Biochemist: What stands out on this target, a bacterial DUF302 domain-containing protein, is a pair of neighbouring phenylalanines beside a greasy patch with charged residues around it. The binder is a nanobody. Here are the two sequences, each numbered straight along the chain as shown.
Target: MQQLDYTVETKNNFEDTVISIEAKAQEKGFRVLAVHDVKATLESKGFNRDPLTIIEICNAKYASEVLAKDIKLALMLPCPICVYVEDNKTFISAMRPAAIPDFFPEADIKTIADEVDKIVVSILDEIK
Starting binder: QVQLVETGGGLVQAGGSLRLSCATSGFLELAILLGWYRQAPGKERELVASIIGDDRTNYADSVKGRFTISRDNAKNTISLEMNSLKPDDTAVYYCNIYSREYPGGSNWGQGTQVTVSS

Computed backbone of the complex, before any changes:
């Protein structure tokens, strides 16, 4: 059974890490659809937390293929990559696409999921 | 990170029943994938029961008709009702969840041991 997430610590600071993920995703053929500054959003509503940014990436061809197999895969799209601070260290974390097929055993998405998983893992590994 | 604590395991004779419980430290209502896994000695952890979103359940063939997964969002609890237990069900059982709001997932808990004697 695949671990549900892939998480790495980065030596880069929080803001540089976010910028690097956006650039690396584009190099690998994924569009950055949104960047959510969760700390800023929550603080504007009176809640406090340590830095967290969620970067949503998507490749339209892969997305179209999996949605044709099972529409509930829309719950997993676009792929989120998180950058967060914990104990004064910066982490990058993403859901493992390779773990998804176990939840959709009849959708025949293993090949697509494994391809996307390699890309997501490489984004994280090349930034750290 | 979401913390997960599994309880309810124990020793039971074949044909018996157990109900496992998983307490989560996060907002379970935000979870879009959740599951019960098991790991027998010398084997890899396997997904045996799952919920996708609010309403789609799936079960491994080896447990279909015998196991039922459920969630109680108000109590932040996931349950696994296990009936007609067999010696082959002997394993450490774990829960896990995923939500887009906490995409780093959750740490695996220590699990709860289920032992089914013949």
């Amino acid at each position: 059974m695949q671990q549900l997430d892939y998480t790495v610590e980065t030596k880069n600071n929080f803001e540089d890490t976010v910028i690097s993920i956006e650039a690396k995703a584009q190099e690998k053929g994924f569009r950055v659809l949104a960047v959510h500054d969760v700390k800023a959003t929550l603080e504007s509503k009176g809640f406090n937390r340590d830095p967290l940014t969620i970067i949503e990436i998507c490749n339209a061809k892969y997305a179209s293929e999996v949605l044709a197999k099972d529409i509930k895969l829309a719950l997993m799209l676009p792929c989120p990559i998180c950058v967060y601070v914990e104990d004064n260290k910066t982490f990058i974390s993403a859901m493992r696409p390779a773990a998804i097929p176990d939840f959709f055993p009849e959708a025949d998405i293993k090949t697509i999921a494994d391809e996307v998983d390699k890309i997501v893992v490489s984004i994280l590994d090349e930034i750290k | 990170q979401v913390q997960l604590v599994e309880t309810g395991g124990g020793l039971v004779q074949a044909g018996g029943s157990l109900r496992l419980s998983c307490a989560t430290s996060g907002f379970l209502e935000l979870a879009i994938l959740l599951g019960w896994y098991r790991q027998a000695p010398g084997k890899e952890r396997e997904l045996v029961a799952s919920i996708i979103g609010d309403d789609r359940t799936n079960y491994a063939d080896s447990v279909k008709g015998r196991f039922t997964i459920s969630r109680d969002n108000a109590k932040n609890t996931i349950s696994l009702e296990m009936n007609s237990l067999k010696p082959d069900d002997t394993a450490v059982y774990y829960c896990n969840i995923y939500s887009r709001e906490y995409p780093g997932g959750s740490n695996w808990g220590q699990g709860t041991q289920v032992t089914v004697s013949s």
Which residues make up the site?

Structural biologist: The pair is Phe103 and Phe104. Around Phe103 lie the target's Leu4, Leu75, Met76, Pro80 and Met95, with Glu56, Asp70 and Lys72 supplying charge. In the starting model, binder Leu33, Leu47, Ser50 and Ile52 all pack against Phe103, Arg100 forms a salt bridge with Glu56, and Arg56 forms one with Asp70. Every structure and every binding effect we discuss is a modelled estimate, and none has been tested in the laboratory.

Biochemist: Step 1 is a single change in CDR3, Gly105Phe. The glycine has no side chain and only grazes the target's Asp5. What does phenylalanine do there?

Structural biologist: Computed binding goes up, so this design becomes the parent. Phe105 packs on the target's Leu4, Met95 and Phe103, and its own backbone hydrogen-bonds to Asp5. The binder's Asp55 loses its salt bridge with Lys72, yet the outcome is still favourable. Probably a large aromatic ring suits this nonpolar surface where glycine offered nothing.

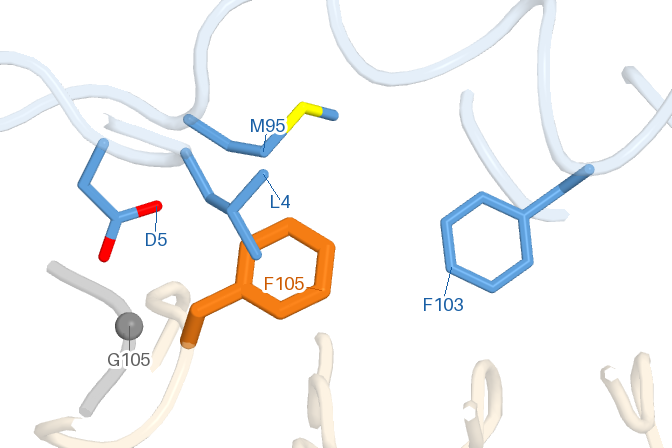
Close-up of Gly105Phe, with the old residue in gray, the new side chain in orange, and the target's Leu4, Asp5, Met95 and Phe103 in blue. These views use one predicted model apiece and draw its polar contacts as dashes; some don't hold up in repeat predictions, and the text doesn't count them.

Biochemist: Step 2 pairs Leu34Ile in CDR1 with Tyr102Phe in CDR3. Leu34 only skims Phe103, and Tyr102 sits near the target's Val38, Leu42 and Leu52 without real packing.

Structural biologist: The modelled interface improves again, and both changes are carried forward. Ile34 touches Phe103 as lightly as before, while Phe102 now packs on Leu52. Losing a polar hydroxyl beside aliphatic residues may help, but the two changes came together, so neither can claim the gain.

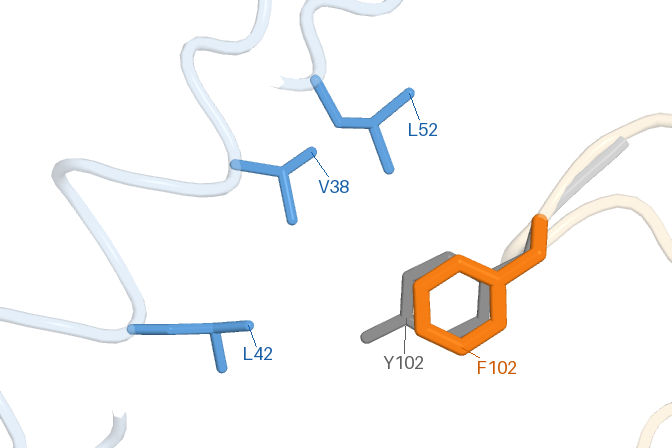
Close-up of Tyr102Phe near the target's Val38, Leu42 and Leu52.

Biochemist: Step 3 is Tyr98Trp in CDR3. The tyrosine packs on the target's Met76 and Met95. Does a larger aromatic matter?

Structural biologist: Predicted binding is essentially unchanged, so the parent keeps Tyr98. Trp98 holds both methionines and adds Pro80, and Arg100 gains a hydrogen bond to the backbone of Leu75. Meanwhile the binder's Pro103 trades Ile54 and Pro80 for Tyr84. The gains and losses may simply offset each other.

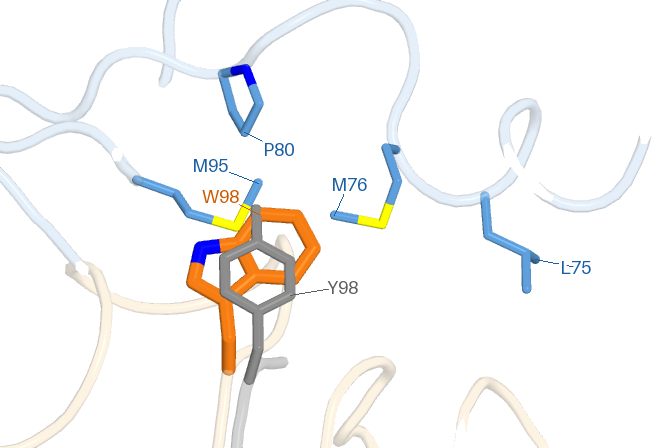
Close-up of Tyr98Trp with the target's Leu75, Met76, Pro80 and Met95.

Biochemist: Step 4 makes four changes: Ile52Trp in CDR2, and Tyr98Leu, Glu101Phe and Gly104Leu in CDR3. Ile52 packs on Phe103 and Phe104, Tyr98 on Met76 and Met95. Glu101 lightly touches Ile54, and Gly104 lightly touches Asp5.

Structural biologist: This brings a large predicted loss, and the parent stands. The model no longer settles on a trustworthy arrangement, so there are no new contacts to read. Adding bulk at several places at once may disturb the fit, but the set doesn't reveal which change does the harm.

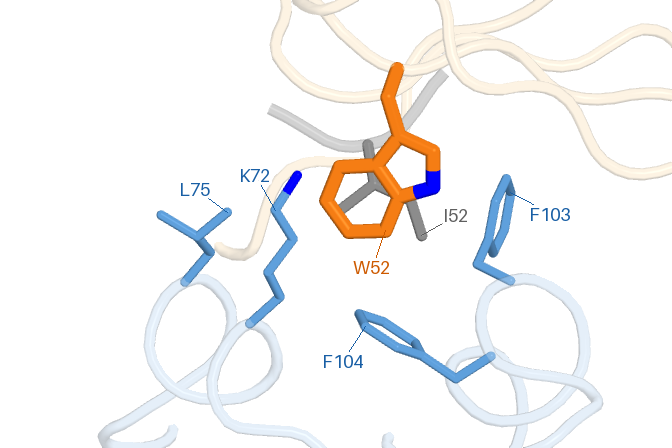
Close-up of Ile52Trp with the target's Lys72, Leu75, Phe103 and Phe104.

Biochemist: In step 5, Leu33Phe in CDR1 joins Gly104Asn in CDR3. Leu33 packs on Met76 and Phe103, and Gly104 still only brushes Asp5.

Structural biologist: Computed binding drops sharply, and the parent is unchanged. The binder's placement becomes unreliable in the model. Phenylalanine is bulkier than leucine and may not fit between those two residues, though Asn104 could equally be responsible.

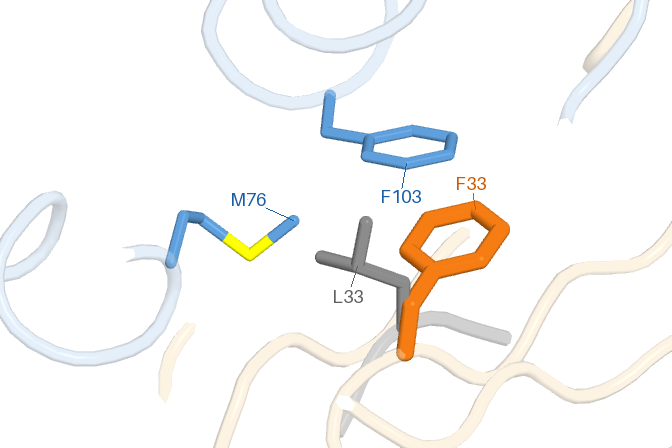
Close-up of Leu33Phe with the target's Met76 and Phe103.

Biochemist: Step 6 combines Ile52Val in CDR2 with Tyr98Trp, Gly104Ala and Ser106Ala in CDR3. Ile52 packs on both phenylalanines, Tyr98 on Met76 and Met95. Gly104 grazes Asp5, and Ser106 has no steady contact with the target.

Structural biologist: The modelled interface improves, and all four changes enter the parent. Val52 keeps both phenylalanines. Trp98 again reaches Pro80 as well as the methionines, and Arg100 again bonds to the backbone of Leu75. Ala104 lightly touches Asp5 and Ser93, while Ala106 makes no steady contact. Since Trp98 alone made no difference in step 3, the gain probably needs one or more of its companions, but which one is unresolved.

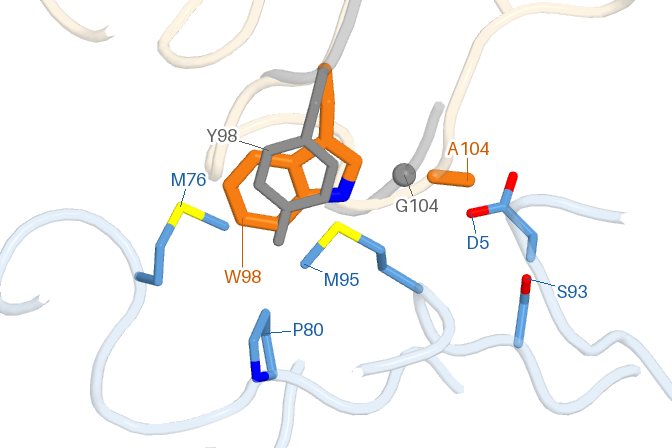
Close-up of Tyr98Trp and Gly104Ala with the target's Asp5, Met76, Pro80, Ser93 and Met95.

Biochemist: Step 7 has Leu33Trp in CDR1 plus Val52Met, Gly53Val and Arg56Asp in CDR2. Leu33 packs on Met76 and Phe103, and Val52 on Phe103 and Phe104. Gly53 skims Leu75, while Arg56 pairs with Asp70 and lies along Lys72.

Structural biologist: The prediction is a steep loss, so the parent remains. No dependable pose survives. Arg56Asp would set a negative charge near the target's own Asp70, which is a plausible problem, but the other three changes could contribute too.

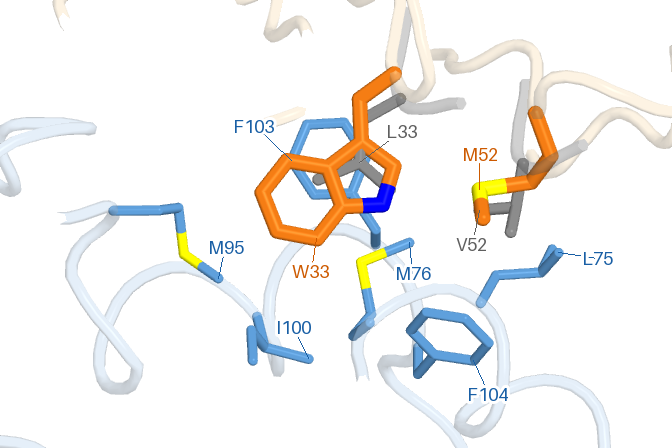
Close-up of Leu33Trp and Val52Met with the target's Leu75, Met76, Met95, Ile100, Phe103 and Phe104.

Biochemist: Step 8 is one change, Gly35Asp in CDR1. The glycine lies close to Phe103 but barely meets it.

Structural biologist: Computed binding falls a long way, and the parent is kept. The model loses confidence in where the nanobody sits. With only one change, the blame is clear: aspartate is larger than glycine and charged, and probably suits neither the space nor the nonpolar surroundings.

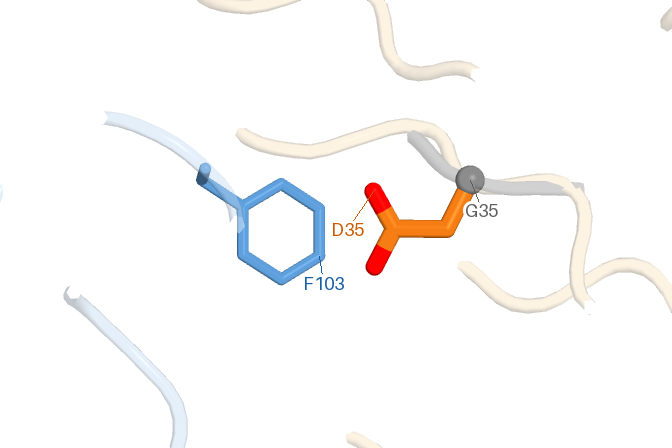
Close-up of Gly35Asp near the target's Phe103, with the variant laid onto the earlier design's pose.

Biochemist: Step 9 brings Val52Ser in CDR2 and Trp98Ile in CDR3. Val52 packs on Phe103 and Phe104, and Trp98 on Met76, Pro80 and Met95.

Structural biologist: The modelled interface deteriorates badly, and the parent holds. Again the complex has no credible arrangement. Serine is small and polar, and isoleucine gives up the aromatic ring, so both probably weaken the nonpolar contact. Their separate shares are unknown.

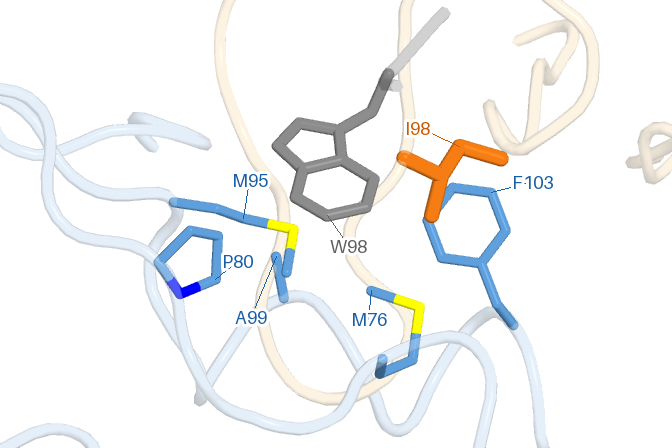
Close-up of Trp98Ile with the target's Met76, Pro80, Met95, Ala99 and Phe103, the variant laid onto the earlier design's pose.

Biochemist: Step 10 returns to position 105 with Phe105Ile alone. In the parent, Phe105 packs on Leu4, Asp5, Met95 and Phe103, and its backbone bonds to Asp5.

Structural biologist: There is a predicted loss, plain but not a collapse, so phenylalanine stays. Ile105 has no steady contact with the target, and even the backbone bond to Asp5 is gone. Asn96 of the binder now packs on Leu4, which evidently doesn't compensate. Isoleucine is nonpolar too, so the aromatic ring seems to matter here.

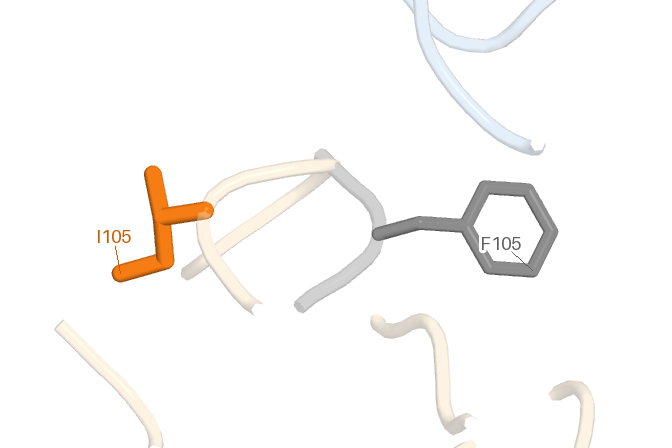
Close-up of Phe105Ile, with the old binder laid onto the new pose and no target residue close enough to be drawn.

Biochemist: Step 11 changes Ile34Arg in CDR1, Arg56Leu in CDR2, and Pro103Gln and Phe105Met in CDR3. Ile34 grazes Phe103, and Arg56 holds Asp70 and Lys72. Pro103 packs on Ile54, Pro80 and Cys82, and Phe105 has the contacts you just listed.

Structural biologist: Predicted binding plummets, and the parent is untouched. The model can't place this variant with any certainty. The set adds a charge near Phe103, removes the partner of Asp70, and puts a polar glutamine among nonpolar residues. Any of these might hurt, and the step doesn't separate them.

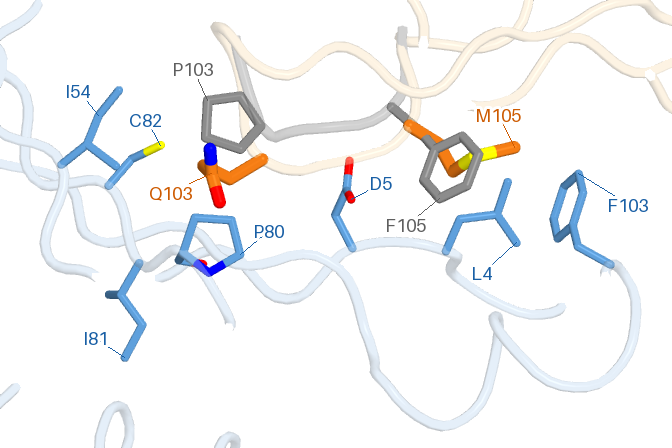
Close-up of Pro103Gln and Phe105Met with the target's Leu4, Asp5, Ile54, Pro80, Ile81, Cys82 and Phe103, the variant laid onto the earlier design's pose.

Biochemist: Step 12 is Asn96Ile in CDR3. The asparagine only lightly touches Leu4.

Structural biologist: Computed binding goes down, and Asn96 stays. Yet Ile96 itself packs on Leu4 and Phe103, and Leu33 picks up Met95. The cost appears among the neighbours: Pro103 loses Ile54 and Pro80, and Phe105 loses Phe103. A new nonpolar contact probably doesn't pay when it displaces established ones.

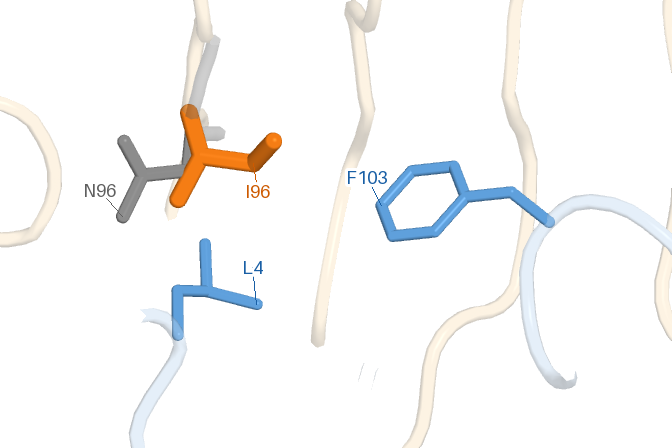
Close-up of Asn96Ile with the target's Leu4 and Phe103.

Biochemist: Step 13 couples Ala104Ser with Phe105Leu, both in CDR3. Ala104 barely reaches Asp5 and Ser93, while Phe105 packs on Leu4, Asp5, Met95 and Phe103 and has its backbone bond to Asp5.

Structural biologist: It's a predicted loss, and the parent keeps both residues. Leu105 packs only on Asp5, without the backbone bond, and Ser104 has no steady contact. Asn96 gains Leu4 and Pro103 gains Leu52, but Pro103 loses Pro80, Trp108 loses Leu4, and Arg56 lies close to the like charge of Lys72. As with isoleucine, a nonpolar side chain without a ring seems a poor replacement, though Ser104 may share the blame.

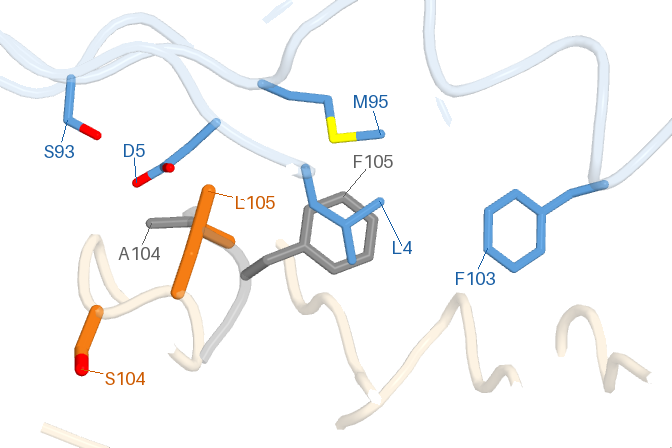
Close-up of Phe105Leu and Ala104Ser with the target's Leu4, Asp5, Ser93, Met95 and Phe103.

Biochemist: Step 14 is Arg100Trp in CDR3. The arginine has its salt bridge with Glu56, and its side chain bonds to the backbone of Leu75 and Pro78.

Structural biologist: The modelled interface deteriorates severely, so Arg100 remains. Trp100 does pack on Met76, Leu77, Pro78 and Pro80 and keeps a bond to the backbone of Leu75. Elsewhere, Glu44 gains a bond to the backbone of Met1, while Arg45 loses Met1 and Trp98 loses Pro80. The likeliest reason is charge: tryptophan can't pair with Glu56, and the extra packing doesn't make up for that.

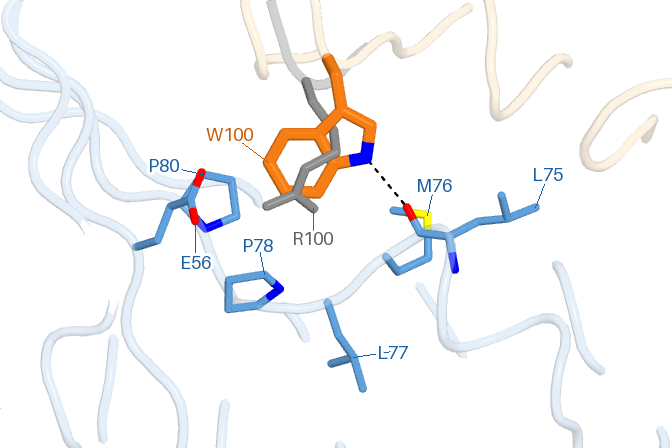
Close-up of Arg100Trp with the target's Glu56, Leu75, Met76, Leu77, Pro78 and Pro80.

Biochemist: Step 15 groups Ile32Ala, Leu33Gln and Gly35Leu in CDR1 with Val52Ile in CDR2. Ile32 packs on Leu75, Leu33 on Met76 and Phe103, and Val52 on both phenylalanines. Gly35 just touches Phe103.

Structural biologist: Computed binding goes down drastically, and the parent stays as it is. The modelled pose can't be relied on. Ile52 was already present in earlier parents, so it's an unlikely culprit by itself. Less nonpolar surface at 32, polarity at 33 or bulk at 35 are all possible causes.

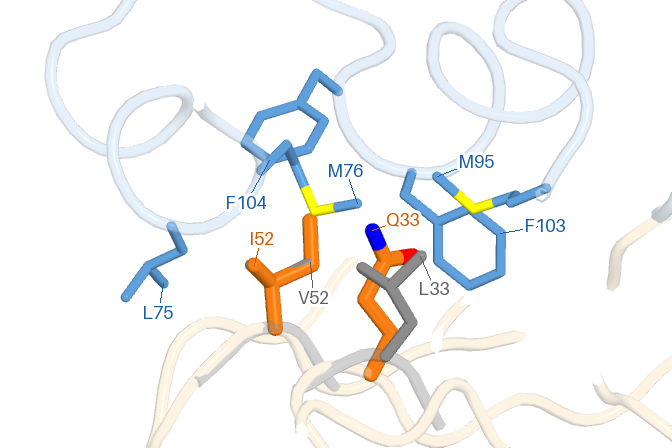
Close-up of Leu33Gln and Val52Ile with the target's Leu75, Met76, Met95, Phe103 and Phe104, the variant laid onto the earlier design's pose.

Biochemist: Step 16 has Ile32Leu in CDR1, Ser50Trp and Gly53Thr in CDR2, and Arg100Ile in CDR3. Ile32 packs on Leu75, Ser50 on Phe103, and Gly53 skims Leu75. Arg100 has the same polar contacts as before.

Structural biologist: Another large predicted loss, and nothing is carried forward. The model finds no convincing placement. Isoleucine can't pair with Glu56, which agrees with step 14, but the much larger Trp50 may also matter.

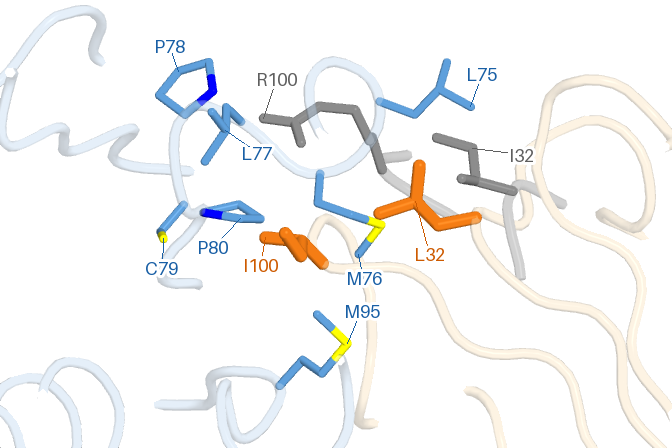
Close-up of Arg100Ile and Ile32Leu with the target's Leu75, Met76, Leu77, Pro78, Cys79, Pro80 and Met95, the variant laid onto the earlier design's pose.

Biochemist: Step 17 sets Ile32Met in CDR1 beside Gly53Asn and Arg56Asn in CDR2 and Arg100Gln in CDR3. Both arginines have their salt bridges in the parent, Ile32 packs on Leu75, and Gly53 barely meets it.

Structural biologist: Predicted binding falls heavily, and the parent survives intact. No reliable interface forms in the model. Asparagine and glutamine are polar but uncharged, so neither replaces an arginine's salt bridge. That's a reasonable explanation, though not an isolated one.

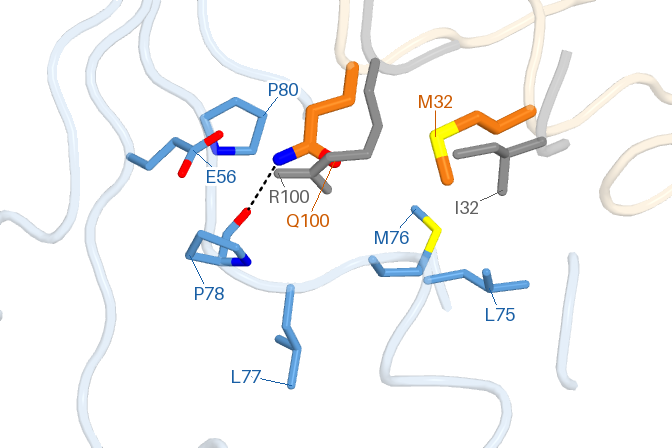
Close-up of Arg100Gln and Ile32Met with the target's Glu56, Leu75, Met76, Leu77, Pro78 and Pro80.

Biochemist: Which design comes out on top, then?

Structural biologist: The one from step 6. It carries Leu34Ile, Ile52Val, Tyr98Trp, Tyr102Phe, Gly104Ala, Gly105Phe and Ser106Ala, and its computed binding is far above the starting design's.
Best design: QVQLVETGGGLVQAGGSLRLSCATSGFLELAILIGWYRQAPGKERELVASIVGDDRTNYADSVKGRFTISRDNAKNTISLEMNSLKPDDTAVYYCNIWSREFPAFANWGQGTQVTVSS

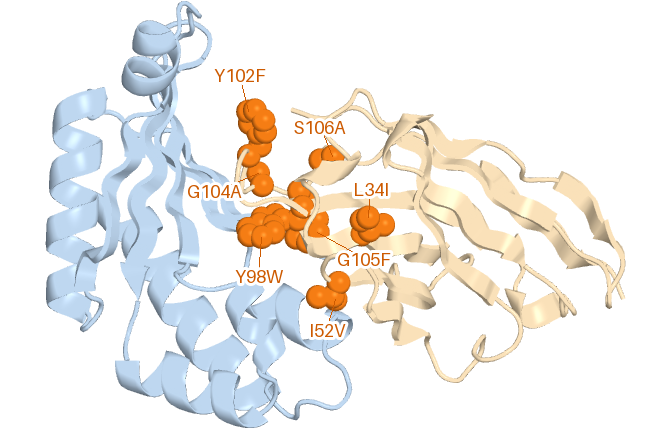
The whole final complex, with the target in pale blue, the binder in pale orange, and the side chains that differ from the start as orange spheres.

Biochemist: What does this target want from a binder?

Structural biologist: The predictions favor nonpolar packing around Phe103, framed by two positive charges. Position 105 wants phenylalanine: it brought a gain over glycine, and isoleucine alone lost. Position 98 accepts tyrosine or tryptophan equally well, while leucine and isoleucine appear only in failed sets. At 52, isoleucine and valine both work against the two phenylalanines.

Biochemist: And the charges?

Structural biologist: Keep Arg100 for Glu56, since tryptophan alone is costly there. Keep Arg56 for Asp70 too, though with less certainty, because its replacements always came with other changes.

Biochemist: What should be avoided?

Structural biologist: Aspartate at 35, clearly, and probably any bulk there. Leave Asn96 alone, because isoleucine gains contacts of its own but disturbs its neighbours. Ile32, Leu33 and Pro103 are best kept as nonpolar packing residues, and Gly53 as it is, but that advice is tentative: they were only ever changed in groups. The broader lesson is that a new contact favors binding in these models only if the established ones survive it.